# Minibinder substitutions at the interface with a CH-like domain

The target is a CH-like domain-containing protein from the obscura group.

Target sequence: MSSFRQLNYQQCQTLDQWLLTYGVLLNHRTRHEFSDVLPVARLFNKVHPGRVDLNRYVARNSVALKASNWRIFNARVLKKMNMGLTPKDEDKLARAVEWVQDALLYRLMMTVEEIDDVGQDFSYENSAPKIKKRNQETLM

Starting binder sequence: NKLTKKELRRLAFRALLALLPIAREKIPDEEIFMEAARELLKIYKSKVFAKVMFDVIDKLKNYESDSEEKVLELIKKIKKEVEELEKKESQ

Computed backbone of the complex, before any changes:
């Protein structure tokens, strides 16, 4: 059972900046677009390639049909990632409730920390080569 | 001093999340920052990032310029150096 909590200011700033690494700017237009699951499912696939079968989703216009899409996405994707939604959360997402959108996207961001899909070898303990330092331009 | 694989992955991700506000402060323009953020993501995804993450933070944090383009150029230079290091270590 998952429960969403409203993000604090710092978490919102971190989320906004991280989303920009995928070319997502949260504004009035993109928040409305994200009330339907398909654009969010595309983002999930950018973050974790191959995790979402996008062919299952058809763009929807009504809140009821959007909530049905969220229910399918929840069952097939989110629950398997330990990010399960309640029916109330599904409805809030379909209605573009901003704090719930933020909470979901923040959980997606945190899955990057939990999932070993970045191709890094963290068992390497020897040698820590340094990147060349650049001369600094000081303002005062 | 020895960190588990999981602890290193967590630190590497947190290093990315620390780099973003540092870059954002130095690059207020959203379009330029979005390009910088994409470059930082590529640096983070490098197989060698965990070995150099604090050097990357230090280099960006201590770089002072009144030019957003110079900050972006620094980040691109860092990405190239990280790619060169990754290539060298894979041989």
């Amino acid at each position: 059972m998952s429960s969403f909590r409203q993000l604090n200011y710092q978490q919102c700033q971190t989320l906004d900046q991280w989303l920009l690494t995928y070319g997502v700017l949260l504004n009035h237009r993109t928040r409305h677009e994200f009330s339907d699951v398909l654009p969010v499912a595309r983002l999930f696939n950018k973050v974790h390639p191959g995790r979402v079968d996008l062919n299952r989703y058809v763009a929807r216009n009504s809140v009821a049909l959007k909530a049905s899409n969220w229910r399918i996405f929840n069952a097939r994707v989110l629950k398997k990632m330990n990010m399960g939604l309640t029916p109330k959360d599904e409805d809030k997402l379909a209605r573009a409730v901003e704090w719930v959108q933020d909470a979901l996207l923040y959980r997606l961001m945190m899955t990057v920390e939990e999932i070993d899909d970045v191709g890094q070898d963290f068992s390497y303990e020897n040698s820590a080569p340094k990147i060349k330092k650049r001369n600094q331009e000081t303002l005062m | 001093n020895k960190l588990t694989k999981k602890e290193l992955r967590r630190l590497a991700f947190r290093a990315l999340l620390a780099l973003l506000p540092i870059a954002r402060e130095k690059i207020p323009d959203e379009e330029i920052f979005m390009e910088a953020a994409r470059e930082l993501l590529k640096i983070y995804k490098s197989k060698v990032f965990a070995k150099v993450m604090f050097d990357v933070i230090d280099k960006l944090k201590n770089y002072e310029s009144d030019s957003e383009e110079k900050v972006l150029e620094l980040i691109k230079k860092i990405k190239k150096e990280v790619e060169e290091l990754e290539k060298k270590e894979s041989q």

All structures and outcomes here come from computed predictions of the interface, not from measurements.

## Binder helix 4 and the preceding loop

Trial 1. The p.Glu81Gln variant is predicted to be a worse binder than the running best, here the starting design. Binder Glu81, in helix 4, has no steady target contact, and the variant cannot be placed confidently. The substitution removes a negative charge, but the contacts do not explain the loss.

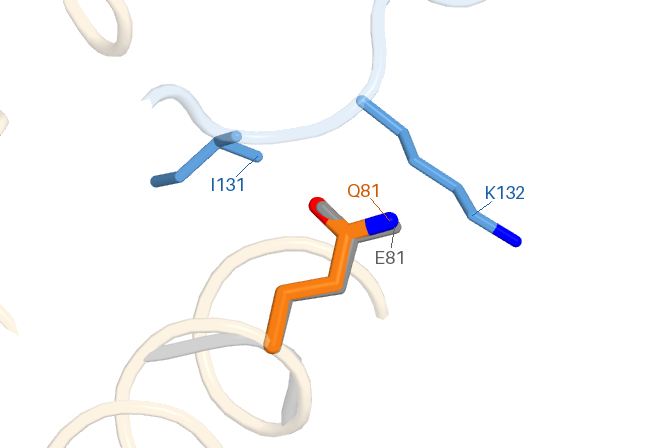
Close-up of p.Glu81Gln laid onto the earlier pose, with the old side chain gray, the new one orange, and target Ile131 and Lys132 blue. Throughout, dashed lines are the polar contacts of just the one model drawn; only those that persist from model to model count as bonds in the text.

Trial 2. The substitution p.Ser65Ile is expected to weaken binding greatly. It puts a branched hydrophobic residue in place of a small, polar loop residue, and no reliable pose results. Binder Ser65 has no lasting target contact, so the cost may be indirect, perhaps through the loop's shape.

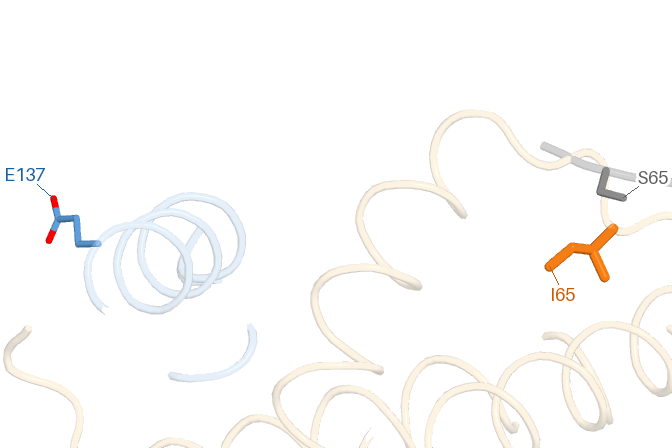
Close-up of p.Ser65Ile with target Glu137.

## Binder helices 1 and 2 around target Trp18 and Thr21

Trial 3. The p.Leu41Gln variant is predicted to show stronger binding than the running best, and is carried forward. In helix 2, binder Leu41 lies against target Thr21 and Tyr22. Glutamine keeps both contacts and adds a hydrogen bond to Thr21, while a shifted pose brings binder Ala37 against target Leu20. An amide plausibly suits these hydroxyl-bearing neighbors better than a pure hydrocarbon does.

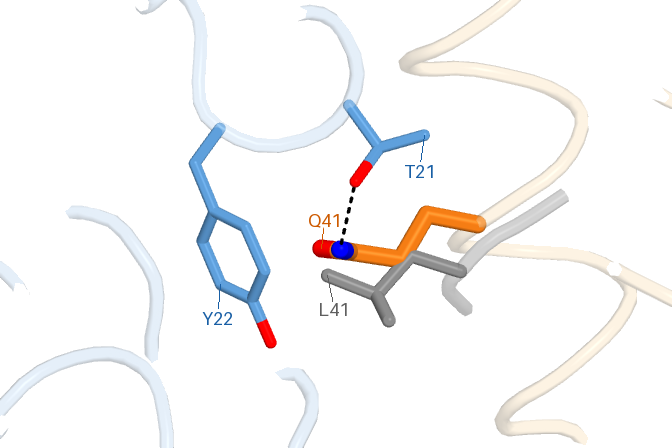
Close-up of p.Leu41Gln with target Thr21 and Tyr22.

Trial 4. Against this target, p.Phe33Met is modelled as a far worse binder than the running best. Binder Phe33, in helix 2, rests on target Gln17 and Leu20, whereas the methionine variant has no dependable placement. Hydrophobicity alone seems insufficient: a flexible chain may not replace the ring's broad, rigid face.

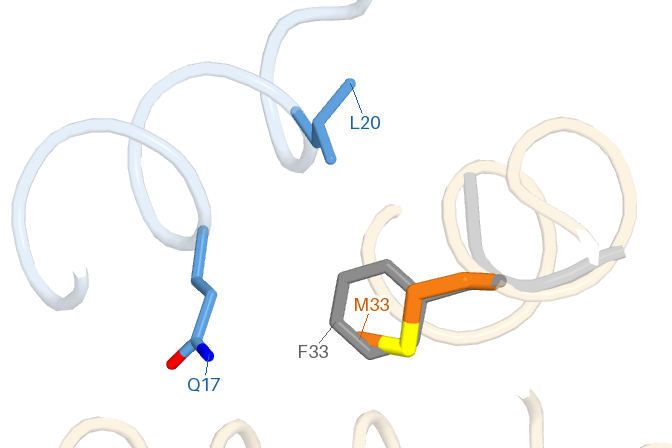
Close-up of p.Phe33Met laid onto the earlier pose, with target Gln17 and Leu20.

Trial 5. The substitution p.Ala37His is expected to weaken binding sharply. The methyl group of binder Ala37 fits against target Leu20 and Thr21, and with histidine the pose becomes uncertain. There is probably too little room for a ring between helix 2 and the target.

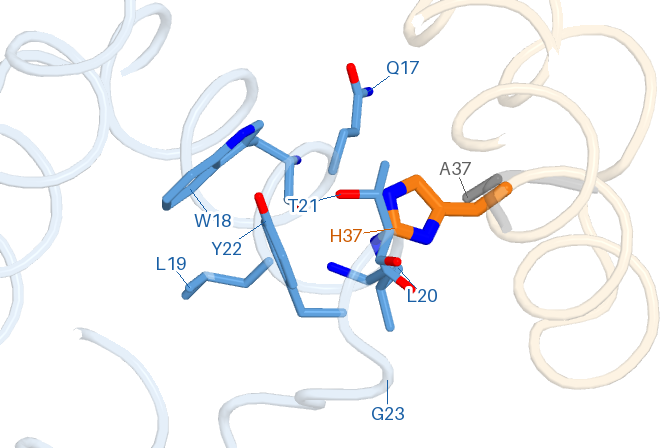
Close-up of p.Ala37His laid onto the earlier pose, with target Gln17 through Gly23.

Trial 6. The p.Phe13Val variant is predicted to bind much more weakly than the running best. From helix 1, binder Phe13 contacts target Trp18, Met109, Val112 and Glu113, joining two segments far apart in sequence. Valine yields no convincing complex and is likely too short to span this largely hydrophobic patch.

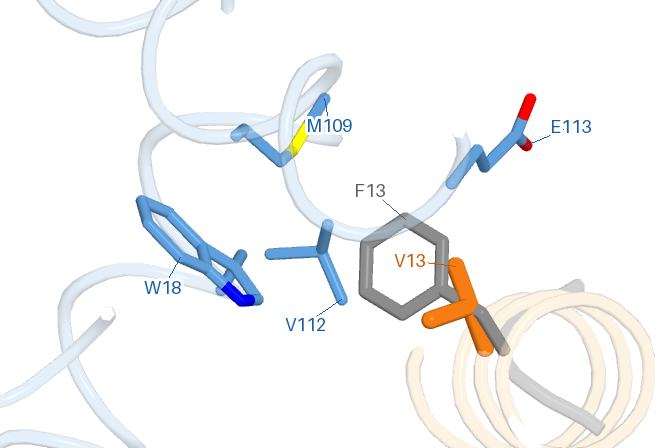
Close-up of p.Phe13Val laid onto the earlier pose, with target Trp18, Met109, Val112 and Glu113.

Trial 7. The p.Glu30Gln variant is predicted to be a better binder, and the running best becomes p.Glu30Gln+p.Leu41Gln. Binder Glu30, in helix 2, leans on target Leu25, while glutamine only grazes target Leu20 and Leu25. The pose shifts, and binder Leu20 loses contact with target Trp18. Packing does not explain the gain, which may come from removing a charge beside hydrophobic residues.

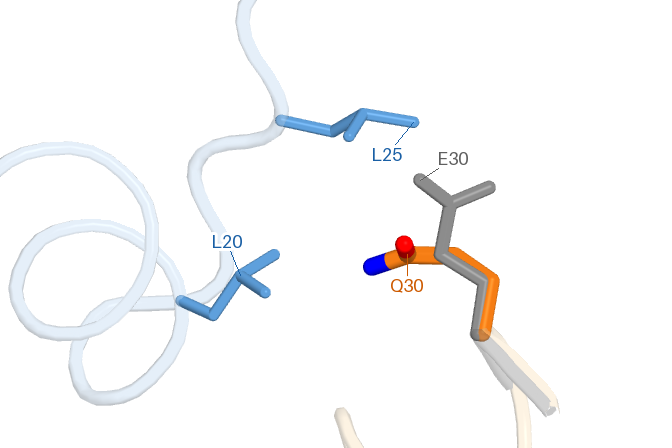
Close-up of p.Glu30Gln with target Leu20 and Leu25, the old binder laid onto the new pose.

Trial 8. The substitution p.Leu20Asn is expected to weaken binding severely. Binder Leu20, in helix 1, sits against target Gln17 and Thr21, and the asparagine variant finds no clear pose. Although both partners are polar, leucine probably covers their carbon atoms in a way the small polar amide cannot.

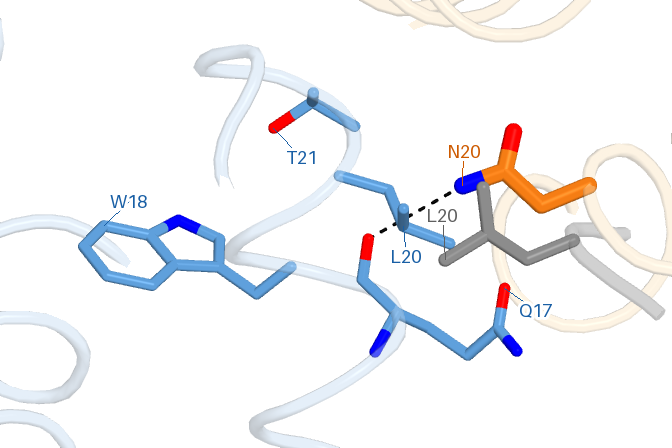
Close-up of p.Leu20Asn with target Gln17, Trp18, Leu20 and Thr21.

Trial 9. The p.Arg24Tyr variant is predicted to bind on par with the running best, and is not kept. Binder Arg24, in helix 1, brushes target Gln17, and tyrosine meets target Gln13 and Gln17 just as lightly. The shifted pose adds packing between binder Lys51 and target Tyr124, without evident benefit.

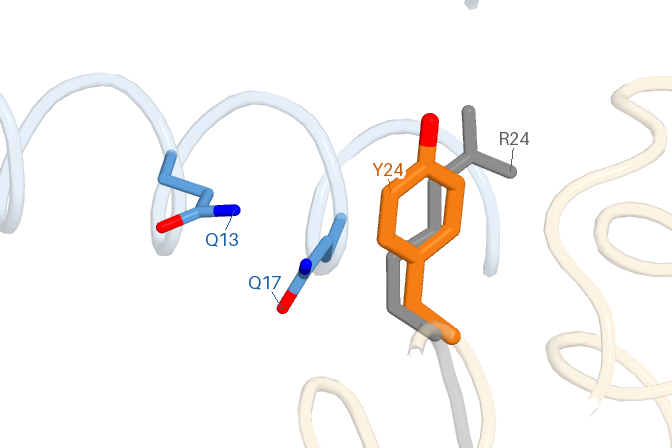
Close-up of p.Arg24Tyr with target Gln13 and Gln17.

Trial 10. The p.Arg38Gln variant is computed to be a better binder, making the running best p.Glu30Gln+p.Arg38Gln+p.Leu41Gln. Binder Arg38, in helix 2, skims target Leu20, Thr21 and Gly23, whereas glutamine settles against Thr21 and Gly23. The shorter, neutral side chain may fit better where the target's helix turns into a loop. The pose also shifts, and binder Lys5 gains a salt bridge with target Asp116.

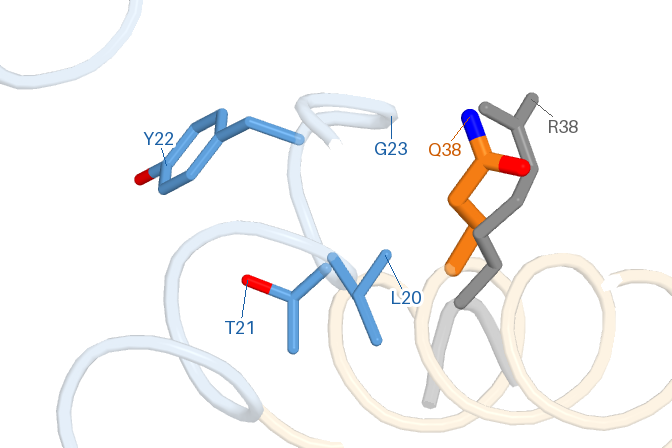
Close-up of p.Arg38Gln with target Leu20 through Gly23.

## Binder surfaces around the target's C-terminal region

Trial 11. The substitution p.Lys45Thr is expected to leave binding as is, and is set aside. In helix 2, binder Lys45 makes glancing contact with target Tyr22, Lys46 and Gln120, and threonine retains only the last. Such light contacts appear to matter little. The pose moves, and the salt bridge from binder Lys5 is lost.

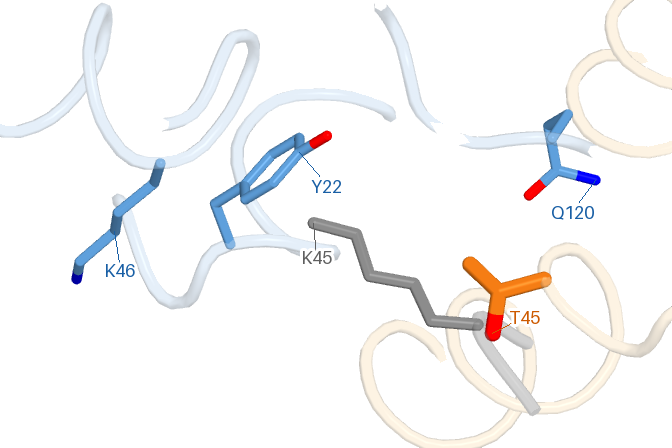
Close-up of p.Lys45Thr with target Tyr22, Lys46 and Gln120.

Trial 12. The p.Phe54Gln variant is predicted to bind about as well as the running best, which stands. Neither residue at this helix 3 position steadily engages the target. As the pose shifts, binder Lys5 and Arg9 lose their contacts with target Asp116, and binder Tyr44 loses its backbone hydrogen bond to target Gln120, suggesting that these links are dispensable.

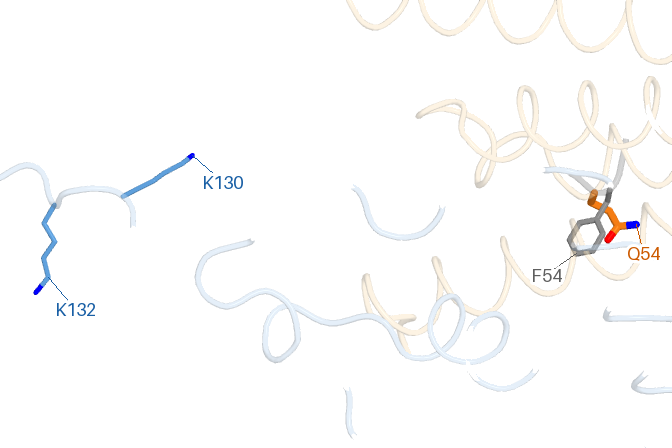
Close-up of p.Phe54Gln with target Lys130 and Lys132.

Trial 13. The p.Phe54Asp variant is modelled as roughly as good a binder as the running best, and is not adopted. Aspartate, like phenylalanine, finds no steady target partner, which may be why a charge is tolerated. The binder's Lys5 salt bridge and Tyr44 hydrogen bond again disappear.

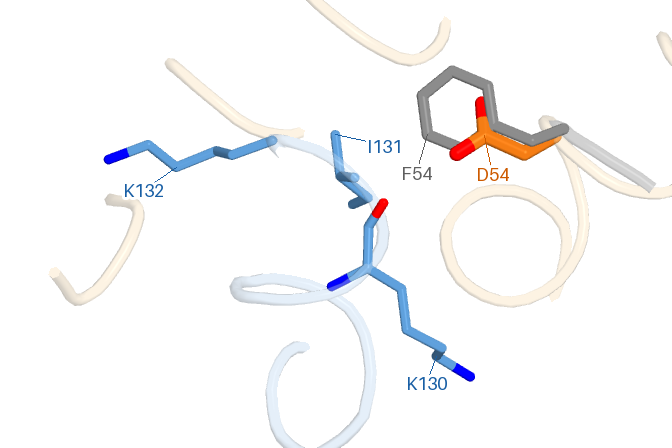
Close-up of p.Phe54Asp with target Lys130, Ile131 and Lys132.

Trial 14. The substitution p.Leu3Ala is expected to leave binding about the same, so leucine stays. This binder loop position has no persistent target contact with either side chain, and its bulk seems unnecessary. The pose shifts, and the same links from binder Lys5 and Tyr44 drop out.

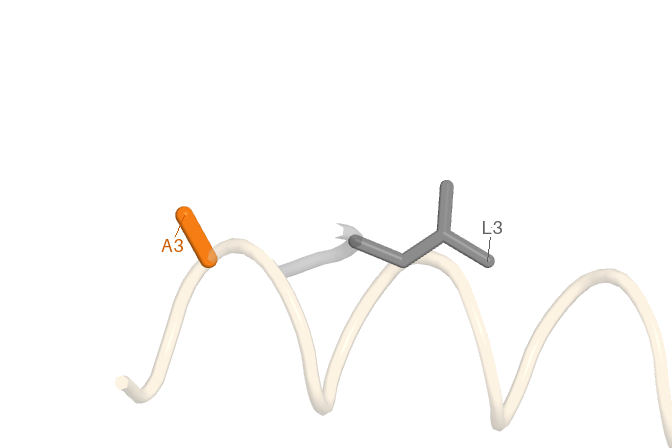
Close-up of p.Leu3Ala, the old binder laid onto the new pose, with no target residue near enough to draw.

Trial 15. The p.Phe54Tyr variant is computed to match the running best in binding, and does not replace it. Unlike phenylalanine, tyrosine packs against target Ile131, but binder Gln30 loses target Leu25 and binder Lys5 loses its salt bridge. Amide, acid and aromatic side chains thus all fare alike here.

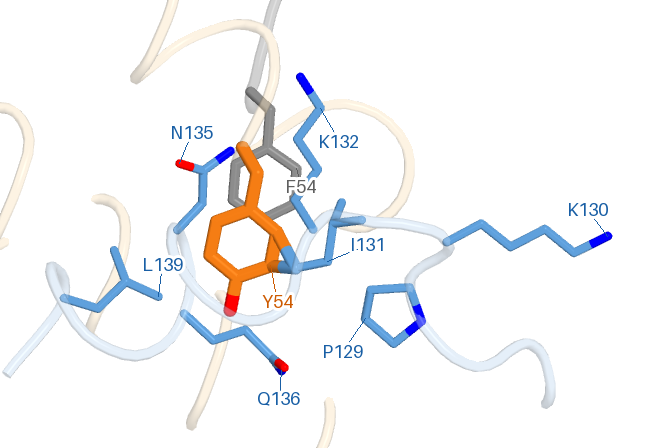
Close-up of p.Phe54Tyr with target residues including Lys130, Ile131 and Lys132.

Trial 16. The p.Glu7Tyr variant is predicted to be about as good a binder as the running best, which is retained. Neither the acid nor the ring makes steady target contact from this helix 1 position. The pose shifts, again without the binder's Lys5 salt bridge and Tyr44 hydrogen bond.

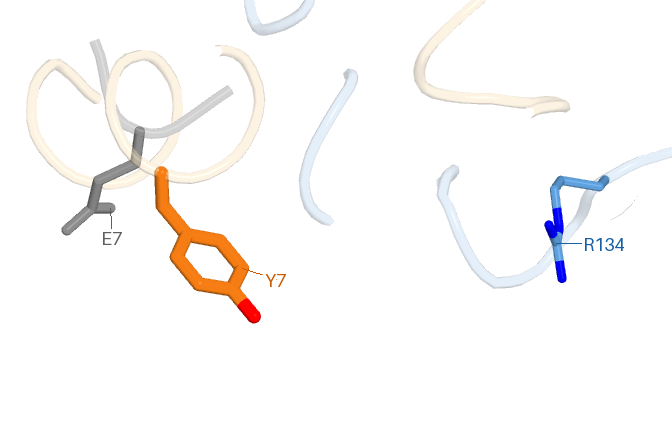
Close-up of p.Glu7Tyr with target Arg134.

## Binder helix 1 and the target's acidic stretch

Trial 17. The substitution p.Arg9Met is expected to leave binding essentially unchanged, and is not carried forward. Binder Arg9 hydrogen-bonds to the backbone of target Glu113 and lies against target Asp116, while methionine only just reaches target Asp117. The pose shifts, and the links from binder Lys5 and Tyr44 also go. Despite the acidic surroundings, this positive charge appears optional.

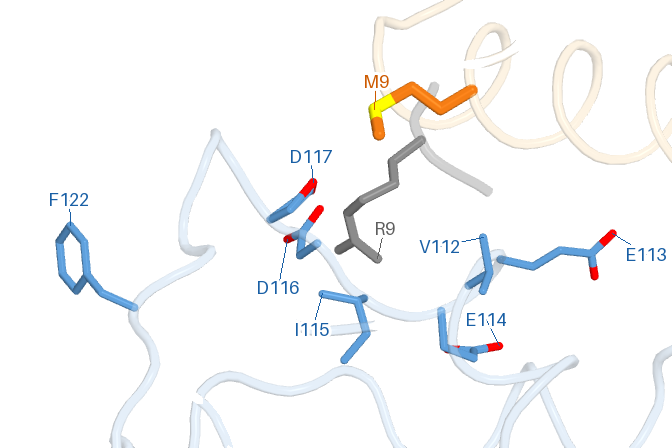
Close-up of p.Arg9Met with target Val112 through Asp117 and Phe122.

Trial 18. The p.Arg10Gln variant is predicted to bind on par with the running best, which stays. Binder Arg10 packs against target Glu113 and hydrogen-bonds to its backbone. Glutamine does both, adding a hydrogen bond to the backbone of target Glu114 and contact with target Ile115.

In the shifted pose, binder Phe13 also reaches target Ile115, and binder Arg9 leaves target Asp116 for packing and a salt bridge with target Glu113. Binder Lys5 and Arg14 lose their salt bridges to target Asp116 and Glu113, respectively, so gains and losses may cancel.

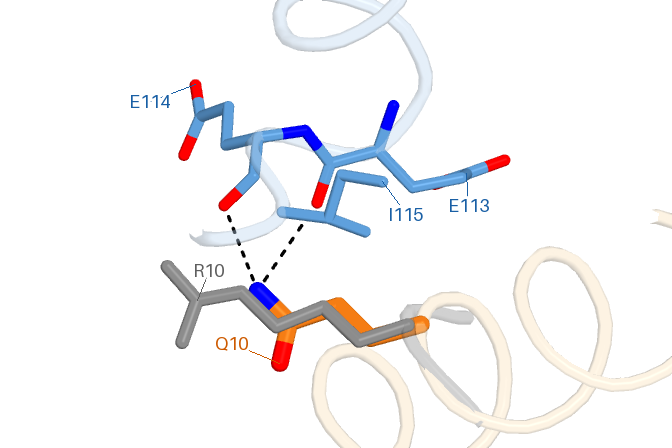
Close-up of p.Arg10Gln with target Glu113, Glu114 and Ile115, the old binder laid onto the new pose.

## The whole interface

The overall best is p.Glu30Gln+p.Arg38Gln+p.Leu41Gln, which has a confidently modelled interface and is predicted to bind far better than the start.

Final binder sequence: NKLTKKELRRLAFRALLALLPIAREKIPDQEIFMEAAQELQKIYKSKVFAKVMFDVIDKLKNYESDSEEKVLELIKKIKKEVEELEKKESQ

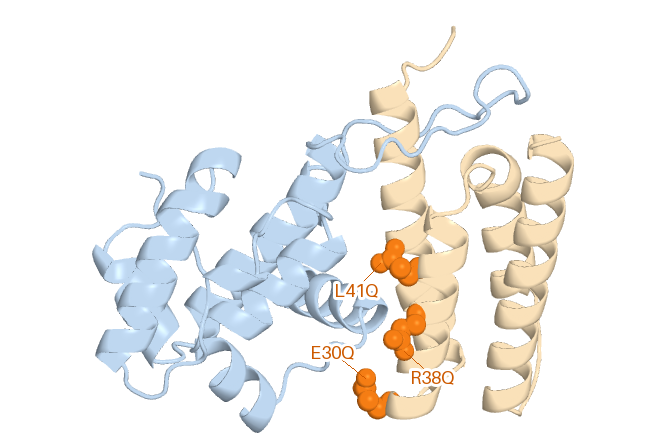
The final complex, with the target pale blue, the binder pale orange, and side chains that differ from the start as orange spheres.

The predictions favor a closely fitted hydrophobic center on binder helices 1 and 2. Binder Phe13 lies on target Trp18, Met109, Val112 and Glu113, while binder Leu20, Phe33 and the small Ala37 cover target Gln17, Leu20 and Thr21. Beside this center, they favor neutral glutamines at binder positions 30, 38 and 41, along target Thr21 through Leu25, with binder Gln41 hydrogen-bonding to both target Thr21 and Tyr22 in the final model.

Binder Leu17 and Met34 add packing, as do binder Leu8, Ala12 and Ala50 around target Phe122, though these positions are untested. Binder positions 3, 7, 9, 10, 24, 45 and 54 tolerate the substitutions tried, and the salt bridge to target Asp116 appears expendable.

The predictions disfavor giving up the rings at binder positions 13 and 33, a small polar residue at 20, and bulk at 37. They also disfavor isoleucine at binder position 65 and glutamine at 81, so a residue without target contacts is not necessarily free to change.